# Fitting a minibinder to a histidine kinase helix

The starting design was a 73-residue helical minibinder, resting against a histidine kinase from Nitrospirota, or possibly just one domain of it.

Target sequence: MLVKTEPKRLLIVDDEPTILLTLSYMLRSEGVEVMTASRLEPAEEALSRYAFDVVIADIRMSGILGIEGLELLSYIKRNWPATHVIVMTAYGSDEIKKEAYGRGADHYYEKPVDIQQLMAHVRSLGVPVKG

Starting binder: NSLSEKYFKEQGLNPYGDEKIYLKIIDKLVKEGKVTEKEVEKFLLKAYQKGPSEKEFKELLHKFFEKILKAFQ

Predicted starting complex, target first:
């Protein structure tokens, strides 16, 4: 008797096309659906329509505040506490790292992100990416 | 006009689109046997490690497509 499970779902939120293309290509696999958003509003729209197992979000996008990813992290953890959040930033500091973990991030990366390590962490969170 | 621009226009694809369009182009090239998944992974990782601007990334990607298509003229 065959058992069919729903695919795991990832969301990548980053305004850099290099990041979106590279991560979506590397992280997709059988049983894993990858969605992307280049701005906060499309990311929030996707979160309202789909259940995500992991969200990978840049802290600083092309917004006025420069911390849109931290606000998104808090929004996700408030509304979907079981959704895991990994944050990335080109502008890291000990304060920003502490803030991300305090808001409930599972992992924190400073760019450039080690793609193989990211894939291993995504797997450890229950999403069967390749590798 | 470049070979890649002509090829993609004939396929109804806009080569100046977002990452979703580039994914469709890459998947088409892989399906046609013009490039392997491993070659694409190697290219993307190498390009990512350079830390290119958006413009530089698009230039690297278009050169990659051009090289692939020239091999099949």
């Amino acid at each position: 008797m065959l058992v069919k499970t729903e695919p795991k779902r990832l969301l990548i939120v980053d305004d850099e096309p290099t990041i979106l293309l590279t991560l979506s290509y590397m992280l997709r696999s059988e049983g894993v659906e990858v969605m992307t958003a280049s701005r906060l509003e499309p990311a929030e729209e996707a979160l309202s329509r789909y259940a995500f197992d992991v969200v990978i979000a840049d802290i600083r996008m092309s917004g006025i505040l420069g911390i849109e990813g931290l606000e998104l992290l808090s929004y996700i953890k408030r509304n979907w506490p079981a959704t895991h959040v990994i944050v990335m930033t080109a502008y890291g500091s000990d304060e920003i790292k502490k803030e991300a973990y305090g808001r409930g991030a599972d992992h924190y990366y400073e760019k450039p992100v080690d793609i193989q390590q990211l894939m291993a962490h995504v797997r450890s969170l229950g999403v069967p990416v390749k590798g | 006009n470049s070979l890649s621009e002509k090829y993609f226009k004939e396929q109804g694809l806009n080569p100046y689109g977002d990452e979703k369009i580039y994914l469709k182009i890459i998947d088409k090239l892989v399906k046609e046997g013009k490039v392997t998944e491993k070659e694409v992974e190697k290219f993307l990782l190498k390009a990512y490690q350079k830390g290119p601007s958006e413009k530089e990334f698009k230039e690297l990607l278009h050169k990659f497509f051009e090289k692939i298509l020239k091999a099949f003229q």

The binder's second, third and fourth helices gathered around the target helix bearing Thr18, Leu21, Thr22 and Tyr25. Binder Leu23, Ile26 and Leu44 each touched target Leu21 and Tyr25, while binder Tyr48 reached across to target Pro112, Val113 and Ile115. Salt bridges joined binder Asp27 and Glu41 to target Arg28 and Lys130, respectively.

However believable, the structures and binding effects here were computed, never measured. Each step edited the template, meaning the best design so far. Below, residues belong to the binder unless marked as the target's.

## Along the target's central helix

Step 1 made L23E+L45Q, and predicted affinity decreased. Glu23 formed a salt bridge with target Arg28 but gave up leucine's packing against target Leu21 and Tyr25. Gln45 only grazed target Met26 and Ile115, where Leu45 had rested. The new charge pair apparently could not repay the lost hydrophobic contact.

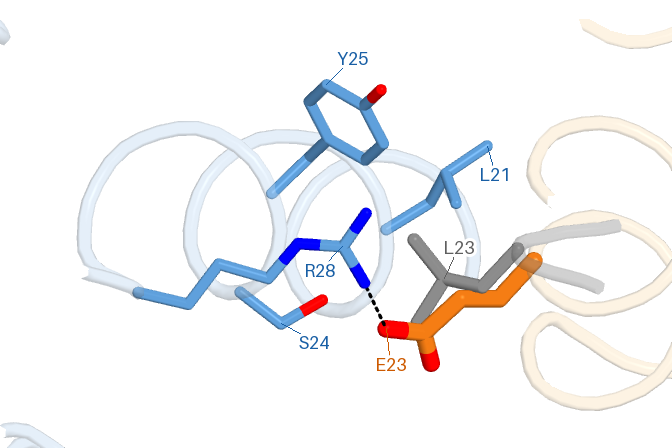
L23E, with the old side chain in gray, the new one in orange, and target Leu21, Tyr25 and Arg28 in blue. These views use one predicted model apiece and draw its polar contacts as dashes; the text follows the consensus of the predictions, so the two can differ.

Step 2, L45I+F57Y, was predicted to be harmless, though it did not replace the template. Ile45 kept target Met26 but lost target Ile115. Tyr57 stayed against target Thr18, trading contact with target Leu21 for a hydrogen bond to target Thr22. Gains and losses may have balanced.

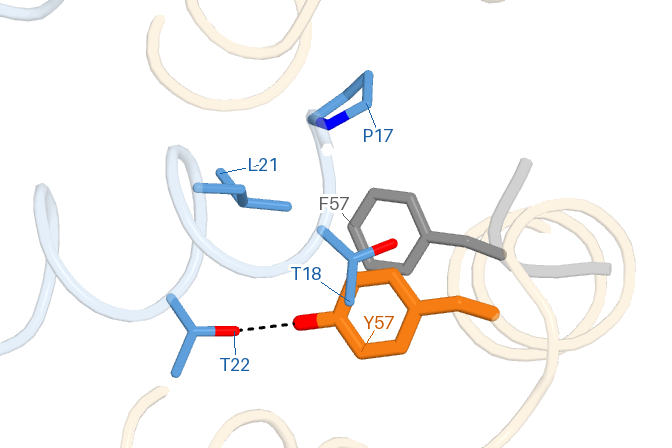
F57Y beside target Thr18, Leu21 and Thr22.

With E41D+E54R in step 3, the modelled interaction got weaker. The shorter Asp41 still touched target Met26 but no longer reached target Tyr25 or Lys130. Those losses may have outweighed Arg54's new hydrogen bond to the backbone of target Asp15.

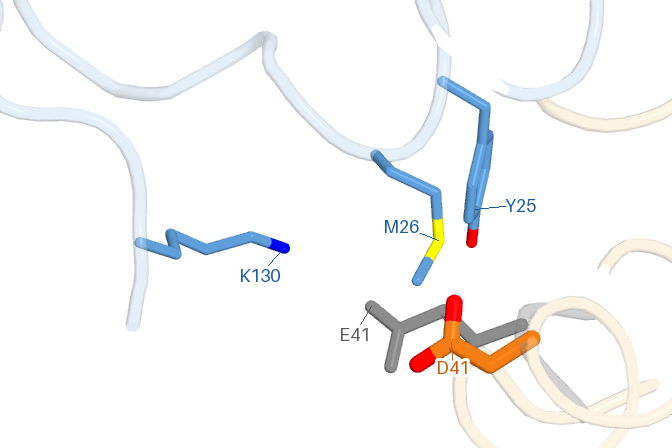
E41D with target Tyr25, Met26 and Lys130.

## The helix flanks, by target Thr36 and Val113

E19Q+Y48K, step 4, was predicted to impair binding severely. Gln19 preserved glutamate's contacts, including the hydrogen bond to target Thr36. Lys48 hydrogen-bonded to target Thr18 but lost tyrosine's packing against target Pro112 and Ile115 and its bond to the target's Val113 backbone, making it the likelier cause.

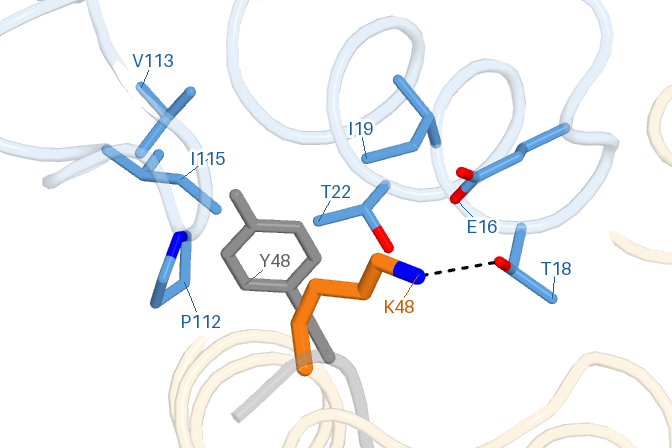
Y48K among target Thr18, Ile19, Pro112, Val113 and Ile115.

Step 5 tried E19Y+L44Q, and predicted affinity decreased sharply. The binder could not be placed reliably, so its new contacts are unknown. Leu44 had nestled among target Leu21, Thr22 and Tyr25, probably a poor setting for a polar amide, though the bulky Tyr19 may also have mattered.

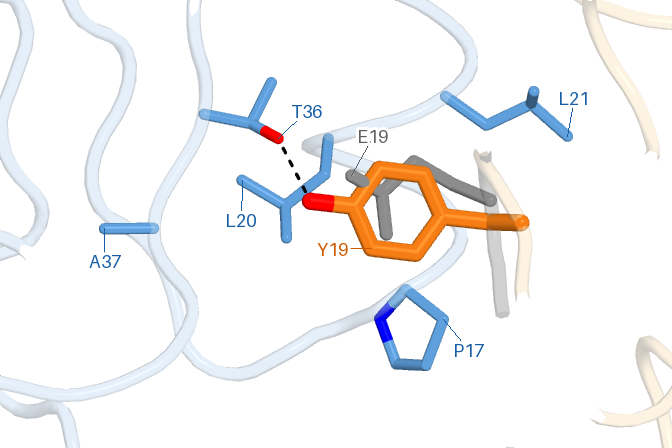
E19Y near target Leu20, Leu21 and Thr36.

In step 6, L23E+Y48E was predicted to be harmful. Glu23 again left target Leu21 and Tyr25 for target Arg28. Of tyrosine's partners, Glu48 retained only target Ile115. Like lysine, glutamate seemed unable to replace a broad ring tipped with a hydroxyl.

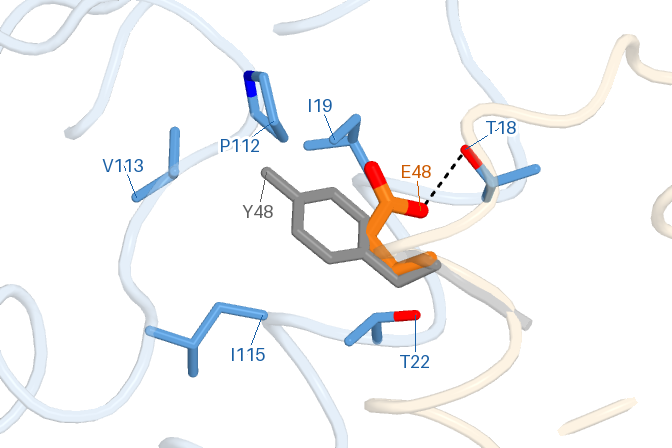
Y48E with target Thr18, Ile19, Val113 and Ile115.

## Around target Leu21 and Tyr25

The modelled interaction got much weaker with step 7, I26W+F57T. Trp26 touched target Leu21 and Tyr25, as isoleucine had. Thr57 hydrogen-bonded to target Thr18 but lacked phenylalanine's packing there and on target Leu21, and Tyr48 also slipped off target Thr18. Removing the ring plausibly hurt, but tryptophan's bulk could share the blame.

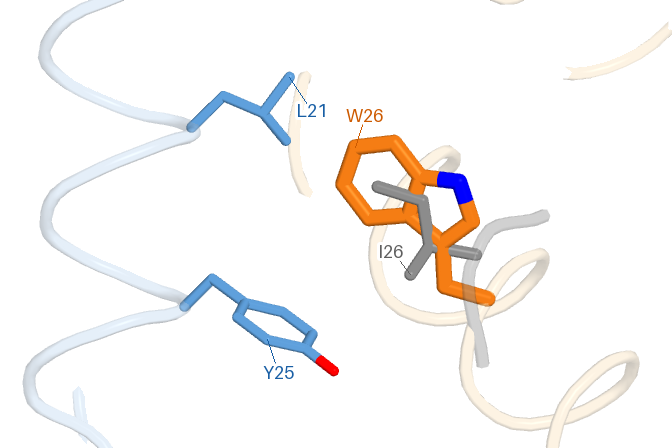
I26W against target Leu21 and Tyr25.

Step 8 brought E19N+L44M, which was predicted to impair binding. Asn19 lost target Leu20 and Thr36, bonding instead to the backbone of target Pro17. Met44 kept leucine's partners, while Tyr48 lost target Thr18. Either the redirected hydrogen bond or methionine's different shape could account for the result.

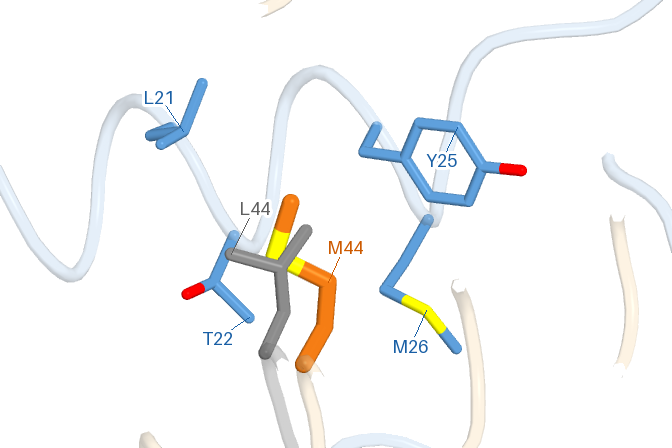
L44M among target Leu21, Thr22, Tyr25 and Met26.

Step 9 made E19D+V30I, and predicted affinity increased. Asp19 kept glutamate's packing against target Leu20 and Leu21 and its hydrogen bond to target Thr36. Ile30, like valine, only brushed target Tyr25. Elsewhere, Lys20 gained hydrogen bonds to target Thr36, and the Glu37 backbone bonded to target Tyr25, although Glu41 lost target Tyr25 and Lys130, and Leu44 lost target Thr22. The shorter acid may have let the binder settle differently, but neither edit was tested alone. Both entered the template.

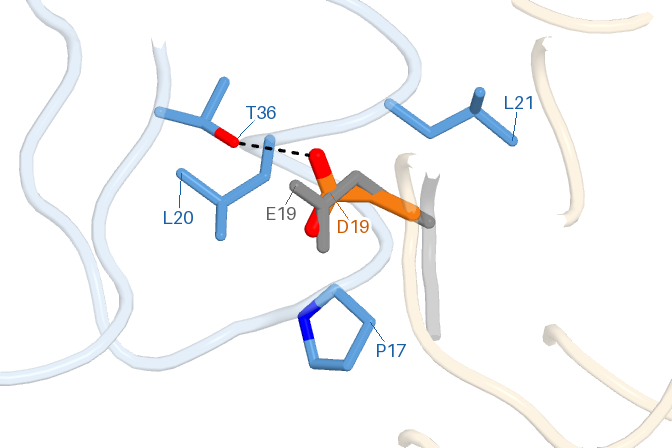
E19D beside target Leu20, Leu21 and Thr36.

V40L+E41I followed in step 10 and weakened the modelled interaction. Leu40 stayed on target Tyr25, and Ile41 added that ring to the existing contact with target Met26. Glu37 now bonded to target Tyr25 through its side chain instead of its backbone. These contacts offer no clear explanation.

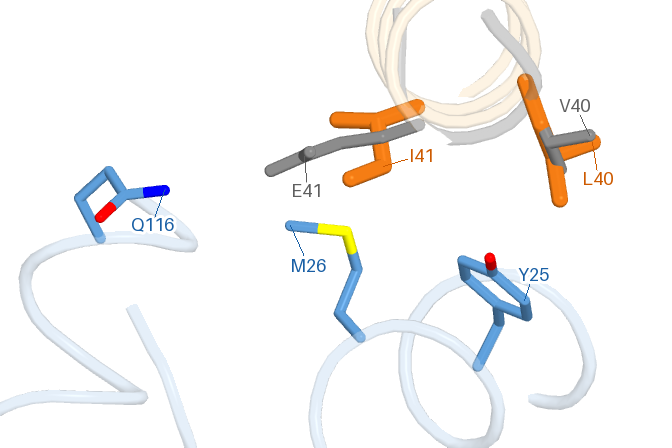
V40L+E41I with target Tyr25, Met26 and Gln116.

At step 11, V40Y+E54K was predicted to be very harmful. Tyr40 remained against target Tyr25, and Lys54 gained a salt bridge to target Asp15. However, Asp19 and Lys20 lost hydrogen bonds to the side chain of target Thr36, and Ile26 left target Tyr25. The edits may have nudged the binder out of its seat.

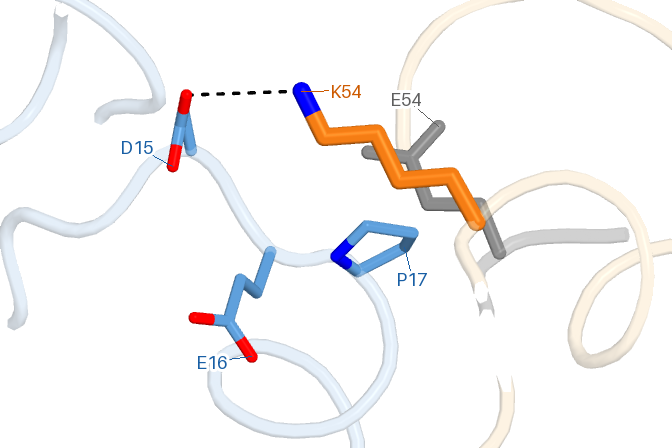
E54K near target Asp15, Glu16 and Pro17.

Step 12, Y22F+L44R, caused a large decrease in predicted affinity. No trustworthy arrangement of the complex emerged. Tyr22 had touched target Leu21 and was losing only its hydroxyl, so the likelier problem was a long, charged arginine where Leu44 had met target Leu21 and Tyr25.

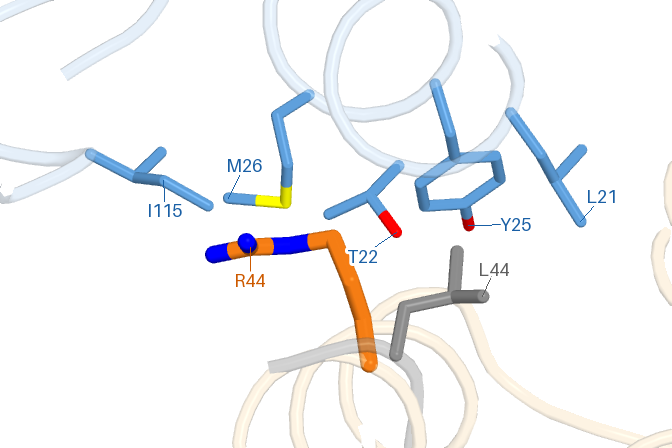
L44R laid onto the earlier design's pose, with target Leu21, Thr22, Tyr25 and Met26.

## In and around the binder's second helix

With N14D+I21T in step 13, the modelled interaction got stronger. Neither loop position 14 nor helix position 21 made lasting contact with the target, before or after, so direct contacts do not explain the gain. An effect on the binder's own shape or charge is possible. Both edits joined the template.

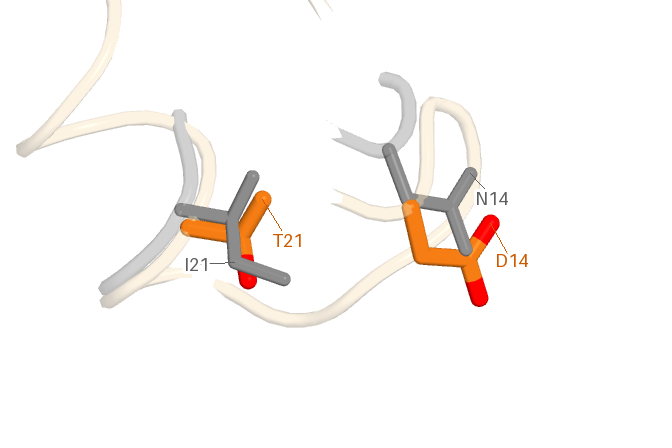
N14D+I21T, with no target residue close enough to draw.

Step 14, D19E+L45A, was predicted to impair binding. Glu19 kept aspartate's partners, but Lys20 lost its bond to the backbone of target Thr36, and Leu23 left target Arg28. Ala45 scarcely reached target Met26, which leucine had covered. Both the longer acid and the smaller hydrophobic side chain may have contributed.

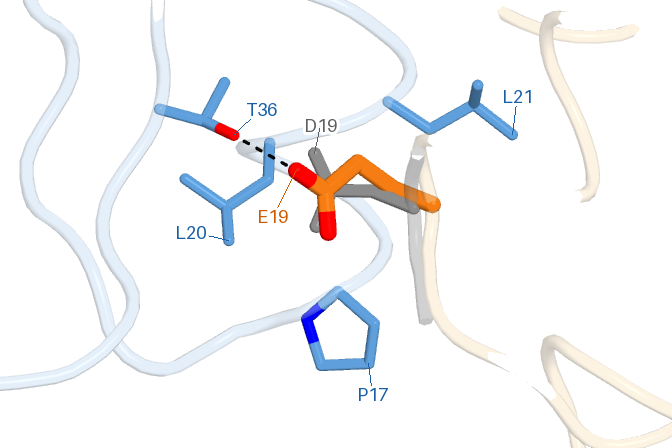
D19E with target Leu20, Leu21 and Thr36.

## The interface core and the edge at target Pro17

Predicted affinity decreased steeply with L44H+P52L in step 15. His44 held target Thr22 and Tyr25, but both it and Leu61 lost target Leu21. In the loop, Leu52 lacked even proline's faint contact with target Thr18. A polar ring probably suited the core poorly, though removing proline could also have altered the loop.

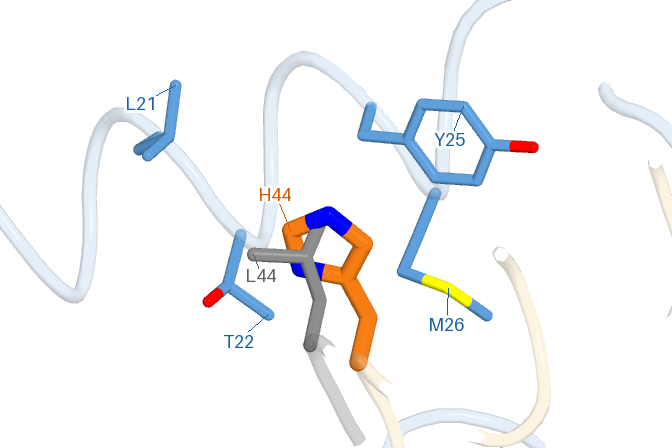
L44H among target Leu21, Thr22 and Tyr25.

Step 16 paired I26W+L44V and was predicted to be very harmful. Both positions had packed against target Leu21 and Tyr25. Now Trp26 merely skimmed target Leu21, and Val44 hardly reached target Thr22, Tyr25 or Met26. Both replacements were hydrophobic, suggesting that size and shape mattered too.

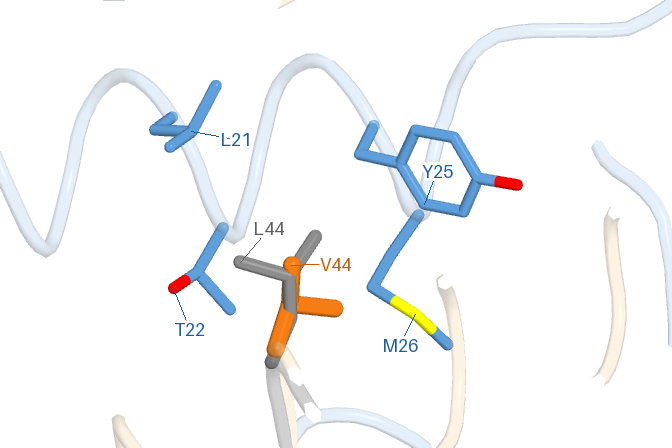
L44V near target Leu21, Thr22, Tyr25 and Met26.

E37L+E54W, step 17, left predicted affinity about unchanged, and the template stood. Leu37 kept the hydrogen bond to target Tyr25, which needed only its backbone. Trp54 extended the packing from target Pro17 to target Thr18, perhaps offsetting the bonds that Asp19 and Lys20 lost to target Thr36.

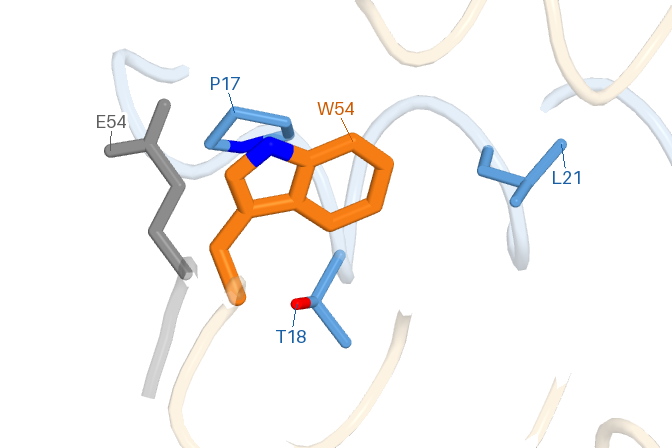
E54W beside target Pro17, Thr18 and Leu21.

In step 18, L44Q+L45V made the modelled interaction far weaker. Gln44 hydrogen-bonded to target Thr22 but lost target Leu21, as did Phe57. Val45 still touched target Met26, while Glu54 came close to the like-charged target Glu16. A new polar bond seemingly could not make up for the lost core packing.

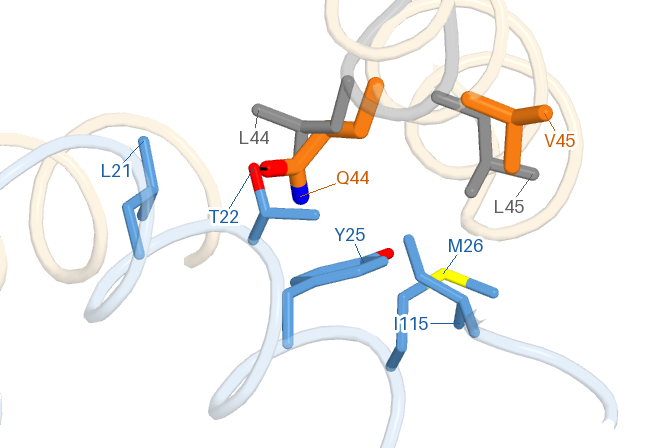
L44Q+L45V with target Leu21, Thr22, Tyr25 and Met26.

## What this target wants from a binder

The best design overall carried N14D+E19D+I21T+V30I, from steps 9 and 13. It had a confidently modelled interface and higher predicted affinity than the start.

Final binder: NSLSEKYFKEQGLDPYGDDKTYLKIIDKLIKEGKVTEKEVEKFLLKAYQKGPSEKEFKELLHKFFEKILKAFQ

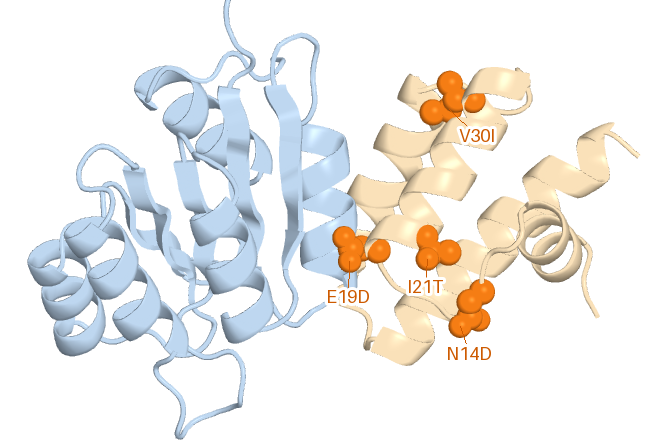
The final complex, with the target in pale blue, the binder in pale orange and side chains that differ from the start as orange spheres.

The predictions favored a closely fitted hydrophobic surface around target Leu21 and Tyr25, supplied by Tyr22, Leu23, Ile26, Val40, Leu44, Phe57 and Leu61. Leucine at 44 stood out, since every variant replacing it had lower predicted affinity. They also favored tyrosine at 48 to reach the target's Val113 backbone, leucine or isoleucine at 45 against target Met26, and an aromatic ring at 57.

At the rim, the favored arrangement had a short acid at 19 and lysine at 20 bonding to target Thr36, with Asp27 paired to target Arg28 and glutamate kept at 41.

The predictions argued against charge at 23, 44 or 48, polar or undersized residues at 44 and 45, extra bulk at 26 or 40, and positive charge at 54. Because edits came in pairs, these single-position preferences remain inferences. The recurring pattern was that a new hydrogen bond or salt bridge seldom compensated for lost hydrophobic packing.